The target is the 7-carboxy-7-deazaguanine synthase QueE from Pseudonocardiaceae.

Target sequence: MADAFISFQGEGPMIGHRAAFVRISGHRGSDIAAWLECQRVDLLVLTGDEPLRQQQALVELARSVGTSVRLLVETQGTITPAREVAELVDVFVVNVKLAHSGVARTARIVPEAIAALAVTGKAHWKFVARTISDLGEIADLVEEFALRPVWVVPYGTTPAAVLDGQRRLADAVLGRGWNLSTRLHILL

Starting nanobody binder, numbered sequentially along its chain: QVQLQESGGGLVQTGGSLRLSCKASGRTFWIKLLAWSRQAPGKQREFVASIKASSDNTYYSGSVKGRFTVSRDNAKETVYLQMNDLKPEDSAVYYCAASYDDYIYVIDEDNGYWGRGTQVTVSS

A model of the two together, with the target as the first chain:
């Protein structure tokens, strides 16, 4: 199983939960389901570049594992989930890129996809913020698309950067009524 | 958390080719982006190329596009930089980098792990 691992969810609404992490990378759903049965987990996190690019494989996996495991999909919010995917997935964690990512707005903000994910009632909106001004950008998106709940994650992949970012952002995030997330997998 | 080891640097004539390798070890599952940067003496480190860990998406600086190719072998946890049609201005220490974030394609000090570097020297 090339792209599968057991660990803790490090960010967002399921932080700290023991889970199976799987990148759909040419593997068949039945192979992943068989592996998963040996792992004694109740949370499956589908992750990687963009799991919604492989929705047929996602459906196959979801049906193979059944209802014994909660299914969480980490997505960038740029691809509309098919109806069957939206029905089978329990949680979408939508990692929307901001301008500091360097990705052109038209590539990272796809209104049709965001609206479709919001309508599922299963989406949590996660943003990596570097500065206080990034929170303003998040606020504009939240207002435009009526996004809730919102999770803010500090920019950085070293423990020092994560801790500093949390300190700098905490009061502003709290004041806006949003959730603050650490990056547990970086701090560990 | 992640350790990176570059190899394959050396001396090559203008017009020649070199292939750099970078082996990743440690907590590699969380790696979402792998990259190459370079630094010539007296200059700032500059982005060369990057590749996402779980897709074929690649990015190149303008100065190397068409001449350099970044690739990866996930089974070996290794990223490669194939450098063709080398020029004297390509001489630099080449650094491998890895990031747990994939919303950027340029890795900086706050957003990555870095190798020690490997010297590439292109002679006239």
């Amino acid at each position: 199983m090339a792209d599968a691992f057991i660990s803790f969810q490090g960010e967002g609404p399921m932080i700290g939960h023991r889970a199976a992490f799987v990148r759909i990378s040419g593997h068949r759903g039945s192979d992943i389901a068989a592996w998963l049965e040996c792992q004694r987990v109740d949370l499956l996190v589908l992750t990687g570049d963009e799991p919604l690019r492989q929705q047929q494989a996602l459906v196959e996996l979801a049906r193979s594992v059944g209802t014994s495991v909660r299914l969480l999909v980490e997505t960038q919010g740029t691809i509309t989930p098919a109806r069957e995917v939206a029905e089978l997935v329990d949680v979408f964690v939508v990692n929307v890129k901001l301008a500091h990512s360097g990705v052109a707005r038209t590539a990272r903000i796809v209104p049709e996809a965001i609206a479709a994910l919001a309508v599922t009632g299963k989406a949590h909106w996660k943003f990596v913020a570097r500065t206080i001004s990034d929170l303003g950008e998040i606020a504009d998106l939240v207002e435009e698309f009526a996004l809730r709940p919102v999770w803010v994650v500090p920019y950085g992949t070293t423990p020092a950067a994560v801790l500093d970012g949390q300190r700098r952002l905490a009061d502003a995030v709290l004041g806006r009524g949003w959730n603050l997330s650490t990056r547990l997998h970086i701090l560990l | 958390q992640v350790q990176l080891q570059e190899s394959g640097g050396g001396l090559v004539q203008t017009g020649g080719s070199l292939r750099l390798s970078c082996k990743a070890s440690g907590r590699t599952f969380w790696i979402k982006l792998l990259a190459w940067s370079r630094q010539a003496p007296g200059k700032q480190r500059e982005f060369v190329a990057s590749i996402k860990a779980s897709s074929d998406n690649t990015y190149y600086s303008g100065s190397v596009k068409g001449r350099f190719t970044v690739s990866r072998d996930n089974a070996k946890e290794t990223v490669y930089l194939q450098m063709n049609d080398l020029k004297p201005e390509d001489s630099a220490v080449y650094y491998c980098a890895a990031s747990y974030d994939d919303y950027i394609y340029v890795i900086d000090e706050d957003n990555g792990y870095w190798g020690r570097g490997t010297q590439v020297t292109v002679s006239s």

All structures and changes in binding here come from computation, not experiment.

Problem: Binder K52, in CDR2, forms a salt bridge with target D49 but lies near the target's like-charged K97. What does K to H at position 52 do?

Solution: The swap is predicted to be tolerated, and the starting design remains the baseline. H52 makes no lasting target contact. Losing an attraction and a repulsion together may roughly cancel out.

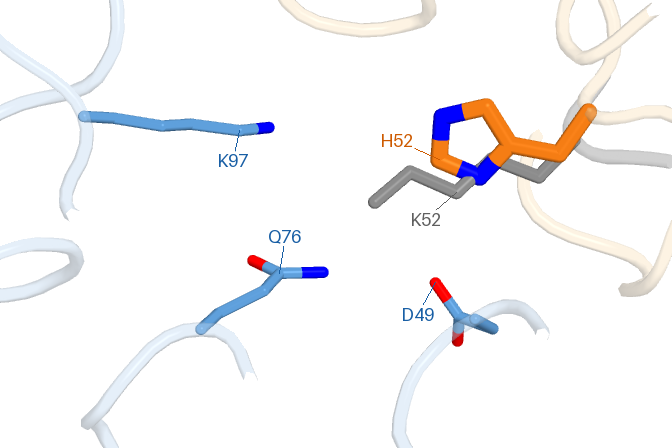
K to H at position 52 beside target D49, Q76 and K97, with the old side chain gray, the new one orange and target residues blue. In every panel, a dashed line is a polar contact in that particular model; only those that persist from model to model count as bonds in the text.

Problem: In CDR1, binder R27 rests against target L188. How does R to N at position 27 fare?

Solution: The modelled interaction is about the same, so the baseline stays. N27 only grazes target H185, while binder Y100 and I104 gain contacts. Arginine's long, charged side chain seems dispensable here.

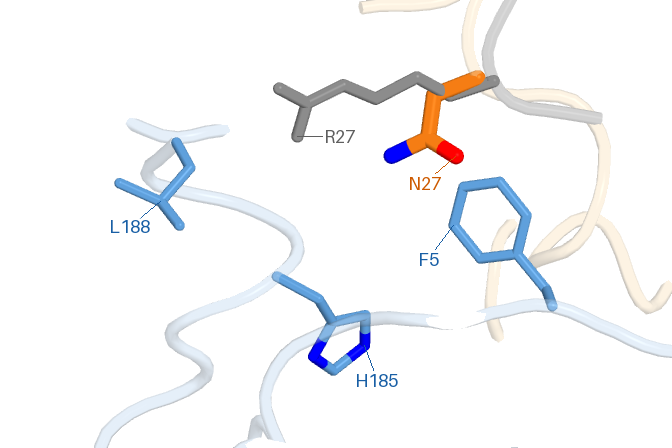
R to N at position 27, with target F5, H185 and L188.

Problem: In CDR3, binder I104 touches target S101, while binder N111 lies against target Y155 and hydrogen-bonds through its backbone to T157. What follows from I to R at position 104 plus N to T at position 111?

Solution: Together they are predicted to be neutral, and neither is kept. R104 hydrogen-bonds to the target's H100 backbone but approaches positive R130, and T111 bonds to target T157. Gains and losses elsewhere may balance, and the two swaps cannot be judged separately.

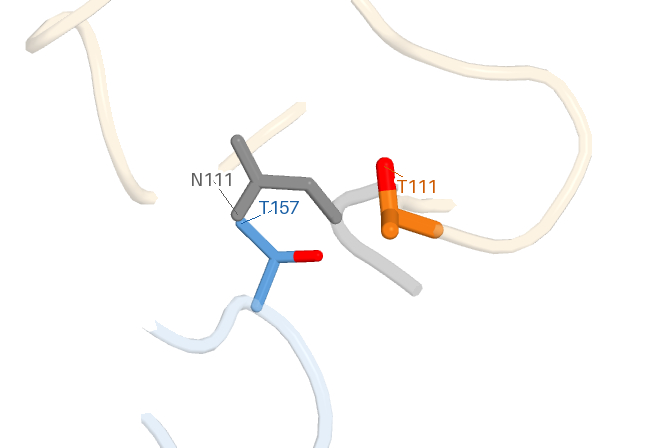
N to T at position 111 near target T157, with the old binder laid onto the new pose.

Problem: Binder S54, in CDR2, hydrogen-bonds to the backbone of target D49. Does S to Y at position 54 matter?

Solution: This variant is expected to be a stronger binder and becomes the baseline. Y54 lies against target M1 and R23 and hydrogen-bonds to R23, while binder N74 and E77 also engage M1. The ring probably covers surface that serine cannot reach while still offering a hydroxyl.

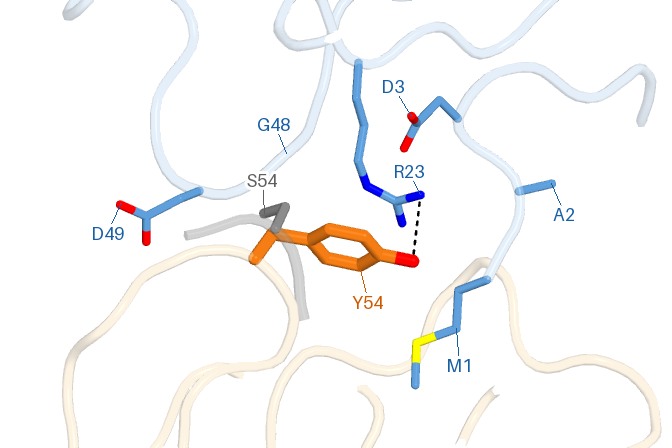
S to Y at position 54, with target M1, A2, D3, R23, G48 and D49.

Problem: Binder N111 now both touches and hydrogen-bonds to target Y155, and its backbone bonds to T157. What is the effect of N to D at position 111?

Solution: The swap is computed to be unfavorable and is dropped. D111 hydrogen-bonds to both target residues, but binder D108 and D110 lose their bonds to Y155 and T157, respectively. Another negative charge may unsettle this already acidic stretch of CDR3.

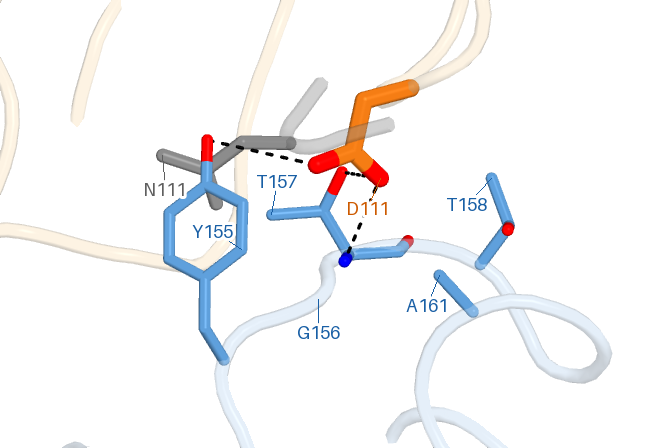
N to D at position 111, with target Y155, G156, T157, T158 and A161.

Problem: Binder F29, in CDR1, contacts target A2, D3, A4, F5, F21, R23 and T47, with a backbone hydrogen bond to R23. What happens with F to I at position 29?

Solution: By the model, the variant is more likely to bind, and it is the new baseline. I29 keeps only the F5 contact and the R23 bond, and binder W30 now reaches F5 too. A smaller hydrophobic residue may let the loop settle better, though the contacts alone do not explain the gain.

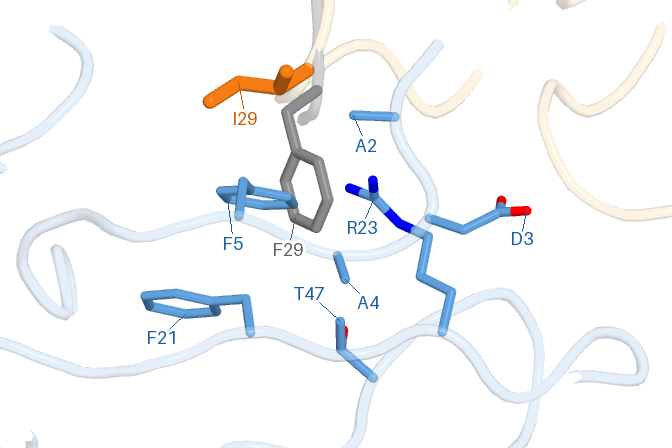
F to I at position 29, with target A2, D3, A4, F5, F21, R23 and T47.

Problem: Binder T28, in CDR1, just brushes target M1. How does T to R at position 28 turn out?

Solution: The modelled interaction gets much weaker, and the swap is discarded. R28 finds no stable partner. Binder N74 loses its backbone bond to target M1, and binder Y100 leaves target T157 and H185. These distant losses suggest that the bulky, charged residue shifts how the binder sits.

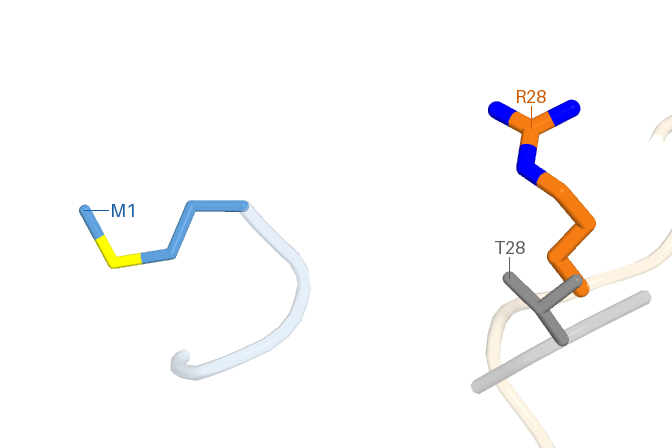
T to R at position 28, beside target M1.

Problem: In the baseline carrying I29, binder N111 rests against target Y155. What does N to D at position 111 do in this setting?

Solution: It is again predicted to be damaging, and N111 stays. D111 hydrogen-bonds to target Y155 and T157, but binder D102 loses a salt bridge with target K97, and binder W30 leaves target F21. The local bonds apparently do not repay disruption elsewhere.

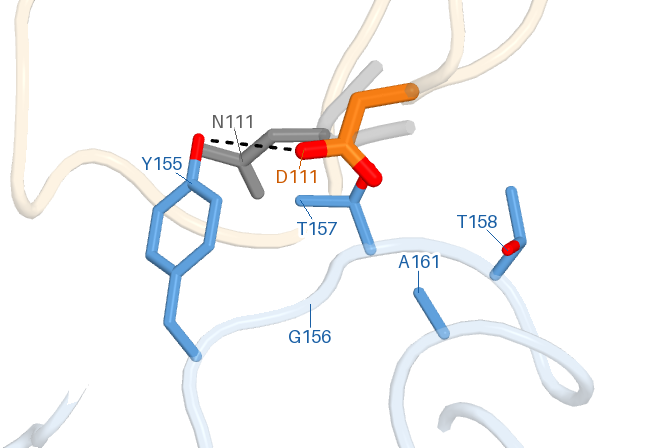
N to D at position 111, with target Y155, G156, T157, T158 and A161.

Problem: Binder R27 now hydrogen-bonds to the target's L188 backbone. Binder D110, in CDR3, touches target A161 and shares a backbone hydrogen bond with T157. What comes of R to K at position 27 with D to I at position 110?

Solution: The pair is predicted to be advantageous, and both swaps join the baseline. K27 keeps the L188 bond. I110 keeps the aspartate's contacts and adds target Y155, while binder S55 gains a hydrogen bond to target D49. Nonpolar contact with the Y155 ring plausibly helps, but this variant cannot apportion the credit.

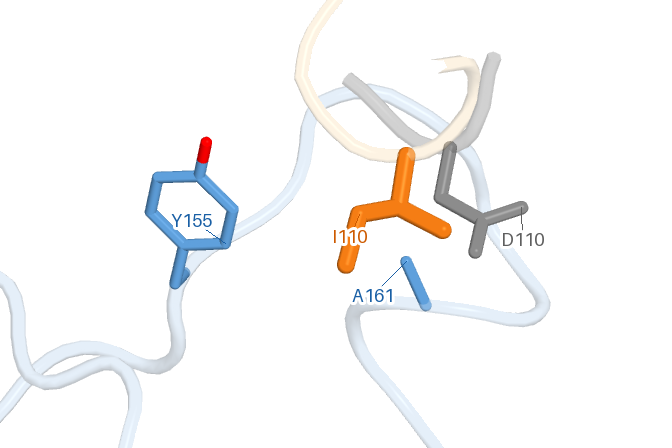
D to I at position 110, with target Y155 and A161.

Problem: In CDR3, binder D101 forms a salt bridge with target R183, and binder N111 meets target Y155 and T157. What results from D to E at position 101 with N to Q at position 111?

Solution: A weaker binder is expected, so neither is adopted. E101 retains the bridge, and Q111 keeps the old contacts while adding a hydrogen bond to target Y155. The contacts offer no explanation for the decline.

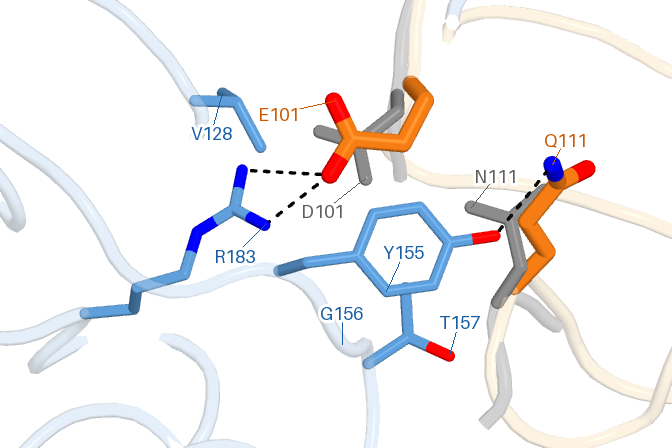
D to E at position 101 and N to Q at position 111, with target V128, Y155, G156, T157 and R183.

Problem: Binder K32, in CDR1, has no consistent target contact, whereas binder N111 adjoins target Y155 and T157. How does K to E at position 32 fare alongside N to Q at position 111?

Solution: The combination is computed to be unfavorable, leaving the baseline unchanged. E32 only skims target R23, forming no salt bridge, and Q111 again adds a bond to target Y155. Either swap could be responsible.

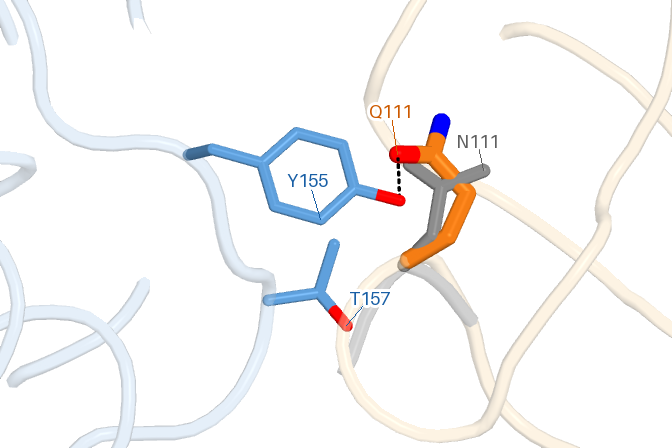
N to Q at position 111, with target Y155 and T157.

Problem: Binder D101 pairs with target R183. What does D to E at position 101 do alone?

Solution: The model makes this variant less likely to bind, so D101 stays. The salt bridge survives, but binder Y103 loses contact with target H100 and Y155. The extra methylene may displace the loop while preserving the charge pair.

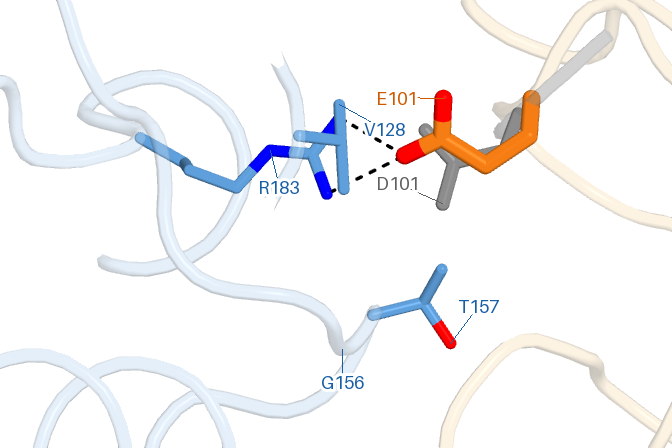
D to E at position 101, with target V128, G156, T157 and R183.

Problem: Binder I110 sits against target Y155 and A161, with a backbone bond to T157. What about I to Q at position 110?

Solution: The modelled interaction weakens, and I110 is retained. Q110 has the same partners, but binder Y103 leaves target Y155. Since the aspartate version also did less well, this spot probably prefers a nonpolar side chain.

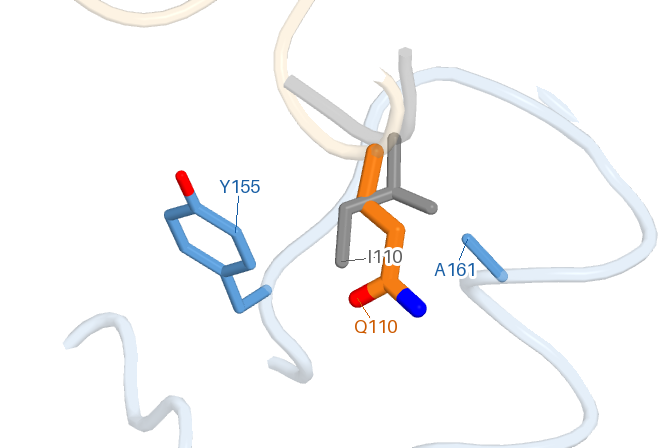
I to Q at position 110, with target Y155 and A161.

Problem: Binder I104 now touches target G102 and V103 and shares a backbone hydrogen bond with S101. What follows from I to Y at position 104?

Solution: The swap is predicted to be severely damaging and is not kept. Y104 contacts target H100, S101 and Y155 instead, hydrogen-bonding to H100. Binder D102 loses bonds to target Q76 and K97, and binder S55 loses its bond to target D49. The rigid ring may reposition CDR3 in a way the flexible arginine did not.

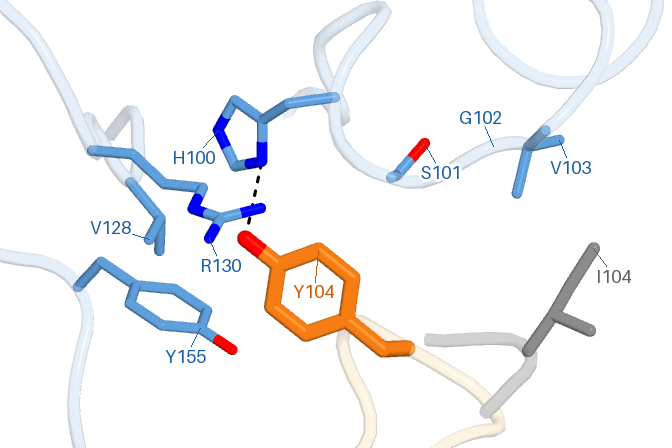
I to Y at position 104, with target H100, S101, G102, V103, V128, R130 and Y155.

Problem: Binder N111 touches target Y155 and bonds through its backbone to T157. What does N to Q at position 111 do by itself?

Solution: The variant is expected to bind more weakly, so the baseline stands. Q111 makes the same contacts, which leaves the cause unclear, though its extra length may fit poorly.

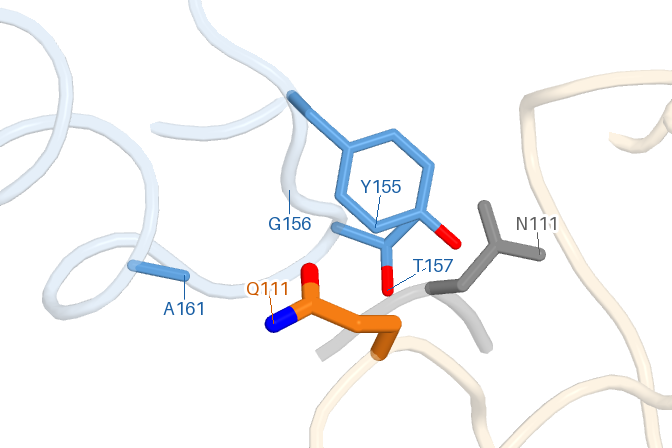
N to Q at position 111, with target Y155, G156, T157 and A161.

Problem: Binder K32 lacks a steady partner, and binder D101 bridges to target R183. What happens with K to E at position 32 plus D to E at position 101?

Solution: The pair is computed to be unfavorable and is set aside. E32 grazes target R23, while E101 keeps the bridge and touches target V128. Because E101 alone is already predicted to be damaging, E32's own effect remains unknown.

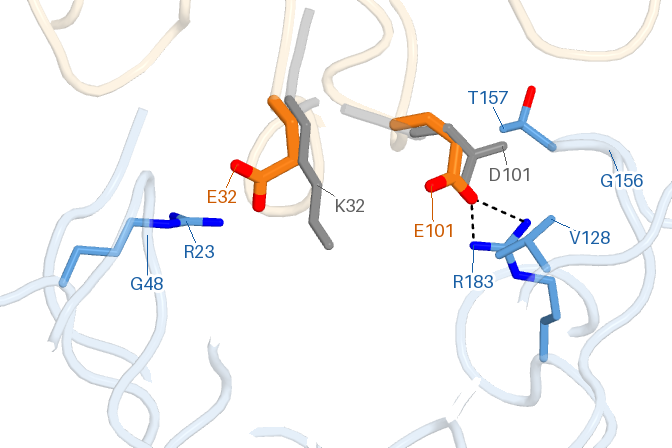
K to E at position 32 and D to E at position 101, with target R23, G48, V128, G156, T157 and R183.

The best design carries K27, I29, Y54 and I110. It is predicted to be a much stronger binder than the start, with moderate confidence in the modelled interface.

Final sequence: QVQLQESGGGLVQTGGSLRLSCKASGKTIWIKLLAWSRQAPGKQREFVASIKAYSDNTYYSGSVKGRFTVSRDNAKETVYLQMNDLKPEDSAVYYCAASYDDYIYVIDEINGYWGRGTQVTVSS

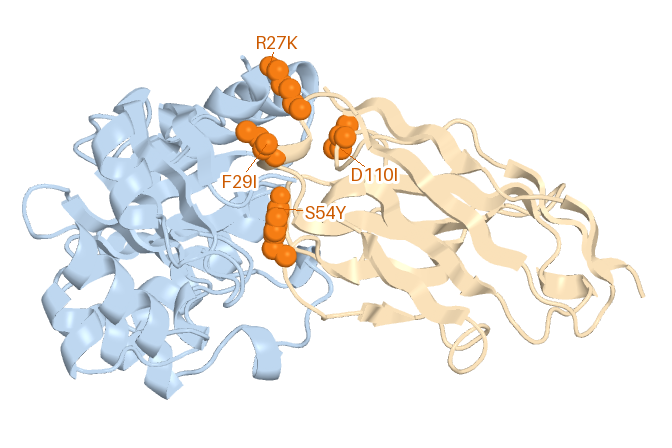
The final complex, with the target pale blue, the binder pale orange and the changed side chains as orange spheres.

The predictions favor a binder that holds two regions of this target. At the first, they favor a compact hydrophobic residue at binder position 29 against target F5, beside the untested W30, and a tyrosine at 54 against target M1 and R23. At the second, they favor aspartate at binder position 101 for target R183, and isoleucine at 104 by target G102 and V103. Binder position 110 suits a nonpolar side chain against target Y155 and A161, and 111 a short, neutral polar one beside Y155 and T157. Binder positions 27 and 52 appear more forgiving.

The predictions disfavor arginine at binder position 28, glutamate at 101, tyrosine at 104, glutamine at 110, and aspartate or glutamine at 111. In these models, an added hydrogen bond is no assurance of improvement, especially when neighboring contacts are lost.